The binder, an antibody Fv, covers a patch of helices and adjoining loops, rich in charged and polar side chains, on the protein with UniProt accession C7PEQ0. None of these binders has been made or assayed; structures and outcomes alike are computed.

Target: MHNKIYNSFIDRKAKGIKSFAVLIDPDKVNPADIADLAAKCTAAKVDYIFLGGSLVITNHLDECVQQFKTLCDIPVVLFPGSPSQVSRYADALLYLSVISGRNPELLIGQHVLSAPAVKKSGLEVISTGYVLIDGGAPTTVSYISNTTPIPSDKDDIAMCTAMAGEMLGMKVVFMDAGSGARKPITESMISRVASQVSAPIIVGGGIRDAEKAYLNCKAGADIIVVGNAIEKETSLIKEMADAVHAAAPVLK

Starting design: VH: EVQLVQSGAEVKKPGASVKVSCKASGYTFTSYGIHWVRQAPGQGLEWIGYINPSGGSTIYRRKFQGRVTMTADTSTSTVYMELSSLRSEDTAVYYCARDWDSSGYFDYWGQGTLVTVSS VL: DVQVTQSPSSLSASVGDRVTITCRSSQSLLHSQGKTYLSWYLHKPGKAPQLLIYEVSNRFSGVPDRFSGSGSGTDFTLTISSLQPEDFATYYCQQYDNLPLTFGQGTKVEIK

Predicted structure:
């Protein structure tokens, strides 16, 4: 099956079904806690596990992927901090281009170097336009990317950036305030972007409660990603997943 | 020459634990993962899990999660598999096997250790 | 879990016979790069299993030319072109495409 994960994004979007993804950083997660985390995600009906973040030594990432794949049936999607972070046991790779920035290395440069390894991995590769939004404080991604985030109140810039990414062949748009952001992306910005792109929209960064997750879905986000808040309080998984799933439109 | 030499046969009662050893020689111990596979009488082969000796990271098949513990001692080039809360259906020959380059297939196997669980 | 199912469960054959064992996976093992993660083992009672074939068709070092593997997608075959006395054993296929790693139930090759 080609494009199994991407087709699930498209099929769910077409049906108005919202998805919840838990972001796991293999460098931060305690291996002893993975079994409990996998069980909580399964019980909450989490739709995807996004796995990545900081640069990791290959065998830590690969072993973490294998643990989740052994412990549950939830698709594991790689969300790499570097295009070279791959594991053949994952279900797909979000191949991120930082289209909100003007850093050529994060636009395409690192991809040139990693493309042979990504191809050899056999993974489903999902072309993803990564749009960094100002979250009220410097973030790891804003520092490492050496890019200026789109200001939180410049909805038209975010919209035009996402439109351009889609026109250039990006299959998914990822709007991110960054891990540790003080404030999440505004519903106004999400709505503006959603009005102009047909690609699935992933939204993450600074989402700390179920109400915000719900409101982001109503604004037009297709997939809500939460990492940092769940790292601190795994009991939030169920609450956030329920809220995201409740945002589905009425059957018509 | 690559060799995996396992500890001897064990007889245990239901509810007990067993710890099987697998001593590696003829290669760099920390460069290859070790899998455990068992065969119950009259049955096929069943994968139990994997340990990376370089950092002690483990992956256990879901049905064994909570009952199996794998450890490695790099000073003796030995991996251990401990199975607790033994049941009669755990009676099997237990094999350790070396993973070629994290591939998931097994190029060299231990001789096997019979574990018998009976009252 | 990806299940692999062998056929037949057992067979009787004479020295010199051509033997064919099939393995069917519950889902396709095909990847975009064309690599397929399926292996075959030989197992005699009281002995360690021995690797015969990896990646569908590659013979492991020291395995005689009479052993060959083929197939793609969901259907795979181990062929022994001319059965020898030492080949009477149980044969297992194994998928290593997905976790957990799983084996076929085995095919016992017996002397006629």
């Amino acid at each position: 099956m080609h494009n199994k994960i991407y087709n699930s994004f498209i099929d769910r979007k077409a049906k108005g079904i919202k998805s919840f993804a838990v972001l796991i950083d293999p460098d931060k997660v305690n291996p002893a806690d993975i079994a409990d985390l996998a069980a909580k995600c399964t019980a909450a009906k989490v739709d995807y596990i996004f796995l990545g973040g900081s640069l990791v030594i290959t065998n830590h990432l690969d072993e973490c992927v294998q643990q989740f794949k052994t412990l549950c049936d939830i698709p594991v999607v790689l969300f790499p901090g570097s295009p070279s972070q791959v594991s053949r046991y994952a279900d797909a790779l979000l191949y991120l281009s930082v289209i909100s920035g003007r850093n050529p290395e994060l636009l395409i440069g690192q991809h040139v170097l990693s493309a042979p390894a990504v191809k050899k991995s056999g993974l489903e590769v999902i072309s993803t336009g990564y749009v960094l939004i100002d979250g009220g404080a410097p973030t790891t991604v804003s520092y490492i990317s050496n890019t200026t985030p789109i200001p939180s109140d410049k909805d038209d810039i975010a919209m035009c950036t996402a439109m351009a990414g889609e026109m250039l062949g990006m299959k998914v748009v990822f709007m991110d305030a960054g891990s540790g952001a003080r404030k999440p992306i505004t519903e106004s910005m999400i709505s503006r972007v959603a009005s102009q792109v047909s690609a699935p929209i992933i939204v993450g960064g600074g989402i700390r409660d179920a109400e915000k997750a719900y409101l982001n879905c109503k604004a037009g986000a297709d997939i809500i990603v939460v990492g940092n808040a769940i790292e601190k309080e795994t009991s939030l998984i169920k609450e956030m997943a329920d809220a995201v799933h409740a945002a589905a439109p009425v059957l018509k | 020459e690559v060799q995996l030499v396992q500890s001897g046969a064990e007889v245990k009662k239901p509810g007990a634990s067993v710890k099987v050893s697998c001593k590696a020689s003829g290669y760099t111990f920390t460069s290859y993962g070790i899998h455990w596979v068992r065969q119950a009488p009259g049955q096929g082969l069943e994968w139990i899990g994997y340990i990376n000796p370089s950092g002690g990271s483990t992956i256990y098949r879901r049905k064994f999660q909570g009952r199996v513990t794998m450890t490695a001692d790099t000073s003796t080039s030995t991996v251990y598999m401990e199975l607790s809360s033994l049941r009669s259906e755990d009676t099997a020959v237990y094999y350790c096997a070396r993973d070629w380059d994290s591939s998931g297939y097994f190029d060299y196997w231990g001789q096997g250790t019979l574990v018998t669980v009976s009252s | 879990d990806v299940q692999v199912t062998q056929s037949p469960s057992s067979l009787s054959a004479s020295v010199g016979d051509r033997v064919t064992i099939t393995c069917r996976s519950s889902q396709s093992l095909l990847h975009s790069q064309g690599k397929t993660y399926l292996s075959w083992y030989l197992h005699k009672p009281g002995k360690a299993p021995q690797l015969l074939i990896y990646e569908v068709s590659n013979r492991f070092s020291g395995v005689p030319d009479r052993f060959s593997g083929s197939g793609s997608g969901t259907d795979f075959t181990l062929t022994i072109s001319s059965l020898q006395p030492e080949d009477f054993a149980t044969y297992y296929c194994q998928q290593y495409d997905n976790l957990p790693l799983t084996f076929g139930q085995g095919t016992k090759v017996e002397i006629k």

H: and L: mark the binder's heavy and light chains, and target residues have no prefix. Numbering runs sequentially along each chain, not by an antibody scheme. Each candidate is made from, and compared with, the best design so far, called the parent.

What happens when H:I59T puts a small polar side chain into CDR-H2?

Prediction: The mutation is disfavored by the calculation, and the parent stays. Neither design can be placed reliably on the target, so contacts offer no explanation.

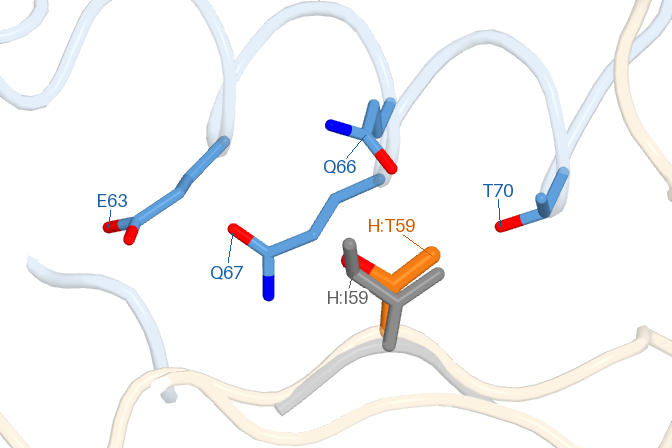
H:I59T is shown with the old side chain in gray, the new one in orange, and target residues E63, Q66, Q67 and T70 in blue. The close-ups each come from a single predicted structure, whose polar contacts are dashed; only those that persist from model to model count as bonds in the text.

What does a short acidic side chain, L:Q33D, do in CDR-L1?

Prediction: It is predicted to destabilize the complex and is dropped. The binding geometry is uncertain with either glutamine or aspartate.

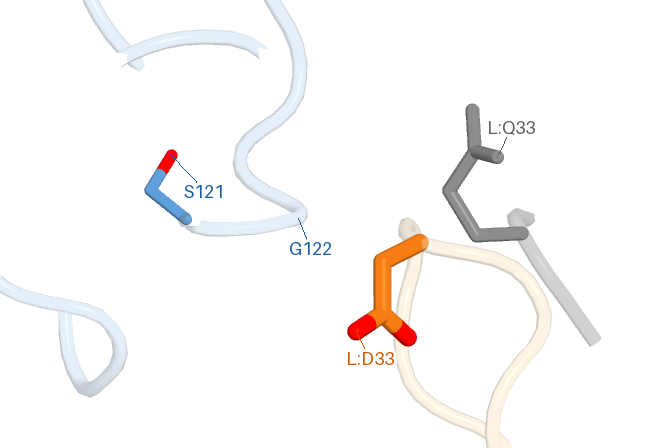
L:Q33D appears with target S121 and G122, the old binder overlaid on the new pose.

How does a flexible, nonpolar replacement, L:Q33M, fare?

Prediction: The calculation disfavors methionine, so glutamine remains. Again there is no dependable arrangement of the complex to interpret.

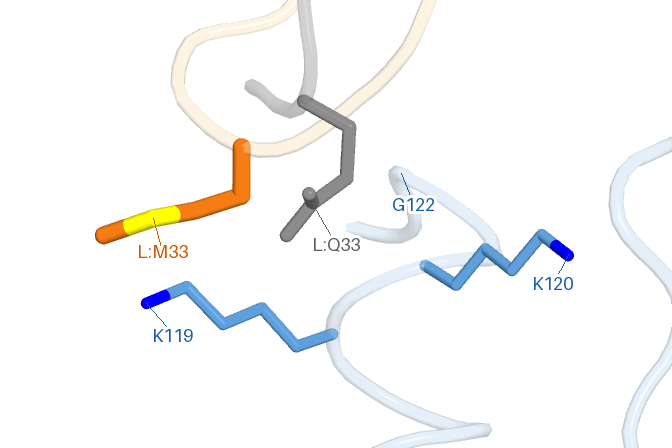
L:Q33M is drawn with target K119, K120 and G122.

And what of glutamate, L:Q33E?

Prediction: This candidate is favored by the calculation and becomes the parent. The binder, previously without a clear position, now rests L:E33 against target K119. An acid plausibly suits this lysine-bearing helix, and since aspartate is disfavored, glutamate's extra reach may matter along with its charge.

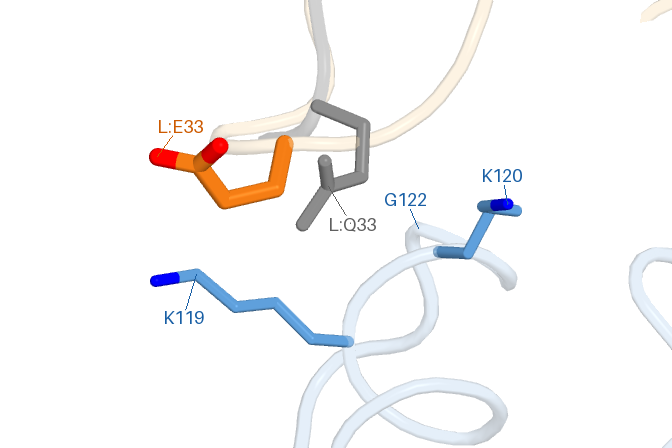
L:Q33E is drawn with target K119, K120 and G122.

What follows from enlarging a CDR-L1 aromatic ring with L:Y37W?

Prediction: Tryptophan is predicted to destabilize the complex, and tyrosine is retained. L:Y37 lies against target R88, whereas the mutant has no reliable placement. The larger ring may not fit beside that arginine.

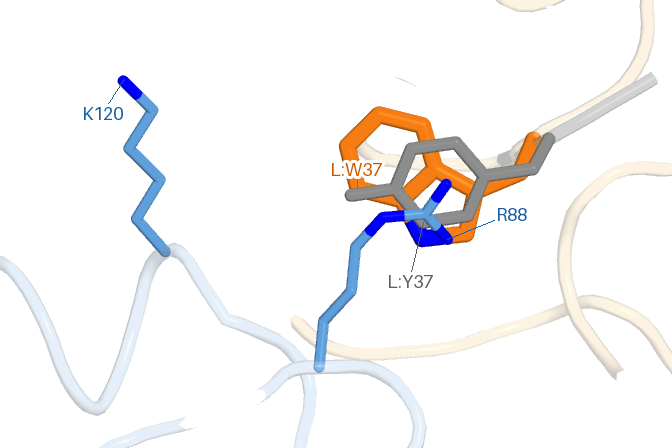
L:Y37W appears with target R88 and K120.

How does CDR-H3 respond to H:S103Y?

Prediction: The calculation strongly disfavors the mutation, leaving the parent unchanged. The backbone of H:S103 hydrogen-bonds to target R88; with tyrosine, the binder's position becomes uncertain. Added bulk may obstruct the loop's approach.

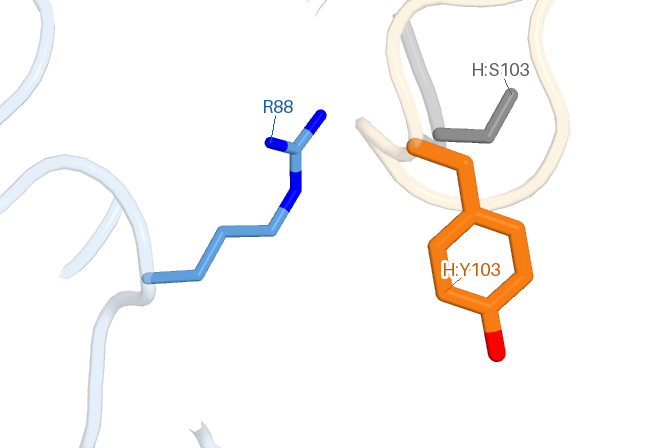
H:S103Y is shown with target R88.

What is the effect of giving a CDR-H1 glycine a side chain, H:G33H?

Prediction: Histidine is predicted to stabilize the complex greatly and is carried forward with L:Q33E. Neither the old nor the new residue touches the target consistently, but H:Y50 now meets target Q66 and hydrogen-bonds to it. The benefit seems indirect, perhaps through histidine supporting the neighboring CDR-H2.

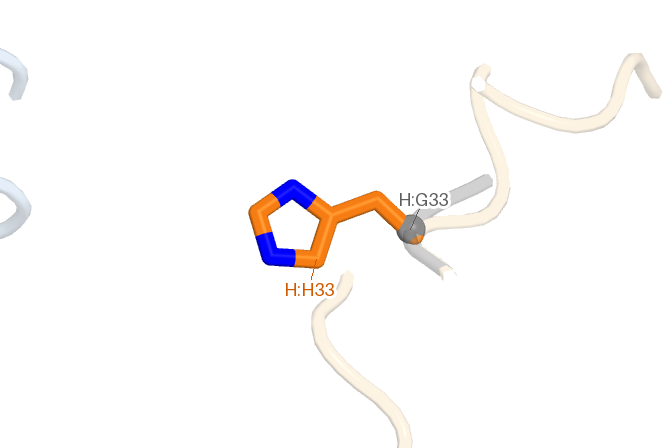
H:G33H is shown with no target residue near enough to draw.

What does shortening a CDR-L3 side chain, L:L99V, do?

Prediction: Valine is disfavored by the calculation, so leucine stays. L:L99 nestles against target Q66, T70 and Y89, and valine exchanges T70 for K69. Elsewhere, H:W47 loses T70, and the hydrogen bonds from the H:T58 backbone to Q67 and from H:R62 to the C72 backbone disappear. Leucine's length may help seat both chains.

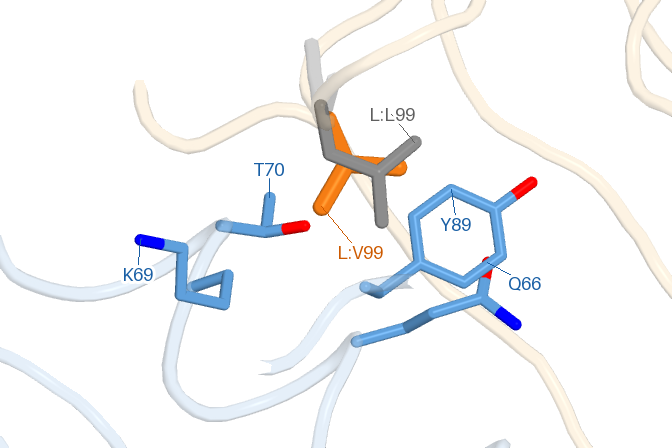
L:L99V appears with target Q66, K69, T70 and Y89.

How does H:I59T fare in the present parent?

Prediction: The calculation is essentially indifferent, and the mutation is not kept. Threonine, like isoleucine, contacts target Q66, Q67 and T70. The H:Y60 backbone gains a hydrogen bond to T70, H:Q65 reaches A35, and L:E33 reaches K120, without net benefit. The same mutation is disfavored in the starting design, so its effect appears to depend on context.

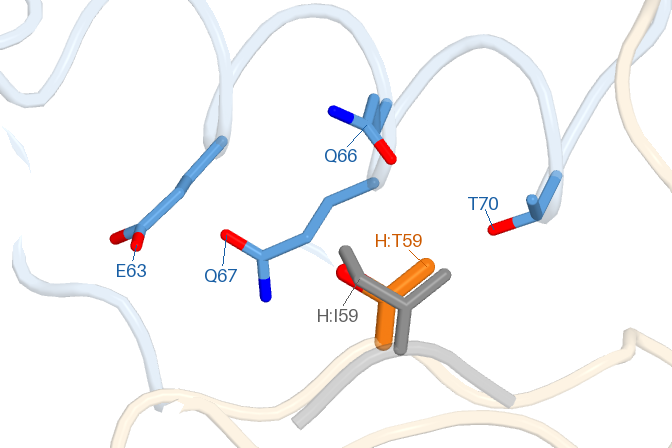
H:I59T is drawn with target E63, Q66, Q67 and T70.

What about a smaller hydrocarbon there, H:I59V?

Prediction: Computed stability is about the same, and isoleucine remains. Valine keeps the contacts with target Q66, Q67 and T70. H:H33 and H:Y50 now touch E63, the histidine with a hydrogen bond, while H:R62 lets go of L71 and C72. These gains and losses may cancel.

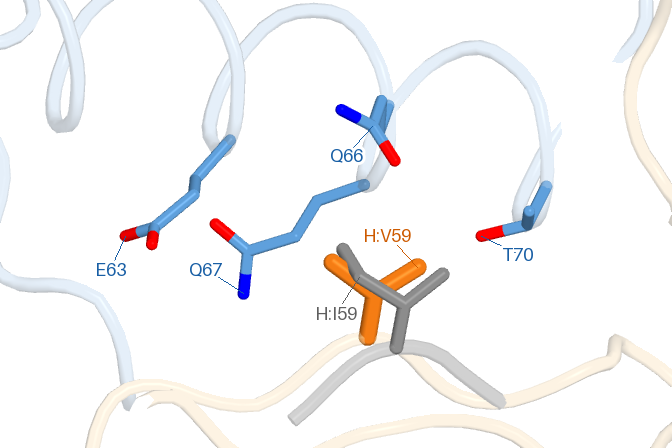
H:I59V is drawn with target E63, Q66, Q67 and T70.

What does an amide, H:I59N, do at that position?

Prediction: Asparagine is predicted to stabilize the complex and joins the parent. Where isoleucine only leans on target Q66, Q67 and T70, asparagine hydrogen-bonds to the Q66 backbone and to T70 while staying against Q67 and T70. H:Q65 gains contact with A35, and H:R62 loses its bond to the C72 backbone. Since threonine brings no gain, the amide's geometry probably matters more than polarity alone.

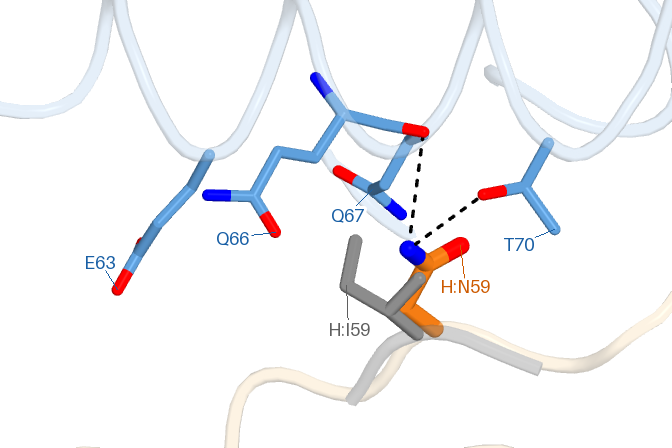
H:I59N is drawn with target E63, Q66, Q67 and T70.

What comes of placing tryptophan in CDR-H3 with H:S102W?

Prediction: This candidate is disfavored by the calculation and set aside. Serine only grazes target D62, Q66, R88 and Y89, and tryptophan finds no lasting contact, although H:R62 regains its bond to the C72 backbone. There may be no room for the ring to face the target.

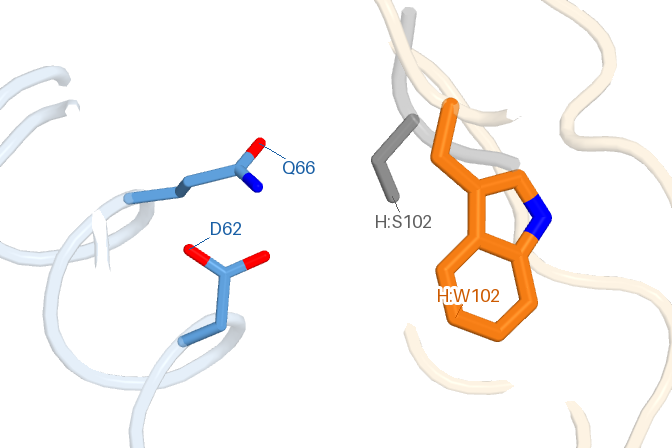
H:S102W appears with target D62 and Q66.

How does tryptophan fare in CDR-L1, as L:G34W?

Prediction: The calculation shows no clear preference, so glycine stays. Glycine brushes target K119 and K120, while tryptophan settles against K120. L:H31 gains contacts with M1 and R88, including a hydrogen bond to the R88 backbone, but L:E33 loses K119, which may offset them.

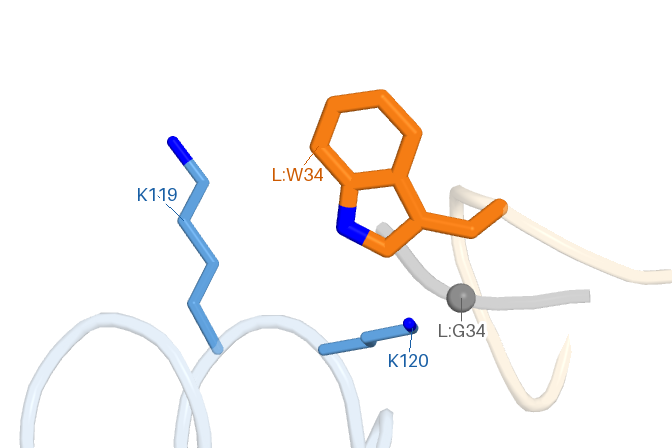
L:G34W is shown with target K119 and K120.

Back in CDR-H3, what does H:S103W do?

Prediction: The mutation is predicted to destabilize the complex and is not adopted. Tryptophan preserves serine's backbone hydrogen bond to target R88. L:L30 and the L:S32 backbone pick up the target's histidine H2, while H:R62 loses its side-on contact with L71 and H:Q65 leaves A35. The bulky ring may tilt the binder away from its heavy-chain framework contacts.

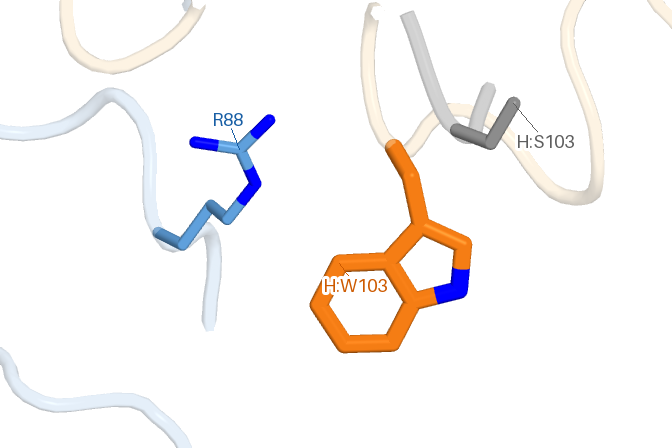
H:S103W is shown with target R88.

The best design overall carries L:Q33E, H:G33H and H:I59N. The calculation strongly favors it over the start, with moderate confidence in the modelled interface.

Final design: VH: EVQLVQSGAEVKKPGASVKVSCKASGYTFTSYHIHWVRQAPGQGLEWIGYINPSGGSTNYRRKFQGRVTMTADTSTSTVYMELSSLRSEDTAVYYCARDWDSSGYFDYWGQGTLVTVSS VL: DVQVTQSPSSLSASVGDRVTITCRSSQSLLHSEGKTYLSWYLHKPGKAPQLLIYEVSNRFSGVPDRFSGSGSGTDFTLTISSLQPEDFATYYCQQYDNLPLTFGQGTKVEIK

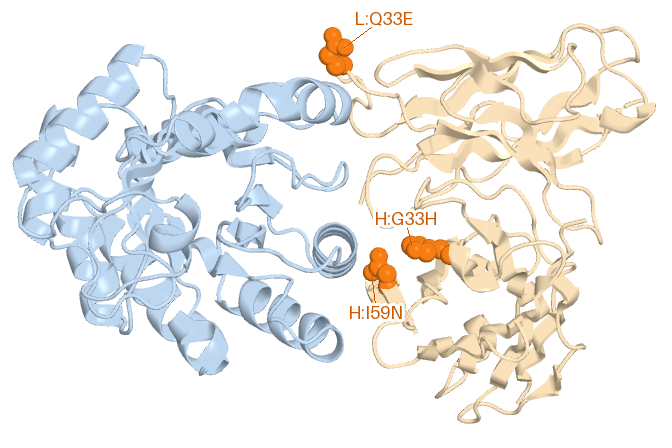
The whole final complex shows the target in pale blue, the binder in pale orange, and the side chains that differ from the start as orange spheres.

Against this target, the predictions favor a polar CDR-H2 along the helix bearing E63, Q66, Q67 and T70. The amide of H:N59 bonds to T70 and the Q66 backbone, H:Y50 to Q66, H:N52 and H:S57 to E63, and the H:T58 backbone to Q67. Histidine is preferred to glycine at H:33, apparently as indirect support. Larger side chains flank this network: H:W47 lies on T70, H:R62 forms a salt bridge with D73, and L:L99, preferred to valine, meets Q66, K69 and Y89 in the final model.

Around target R88, the predictions favor tyrosine at L:37 and a small serine at H:103, whose backbone bonds to the arginine, as does that of L:Y96. Near K119, they favor glutamate at L:33 over glutamine, aspartate or methionine. They argue against tryptophan at L:37 or H:102, against bulky aromatics at H:103, and against assuming that extra contacts mean a more stable complex.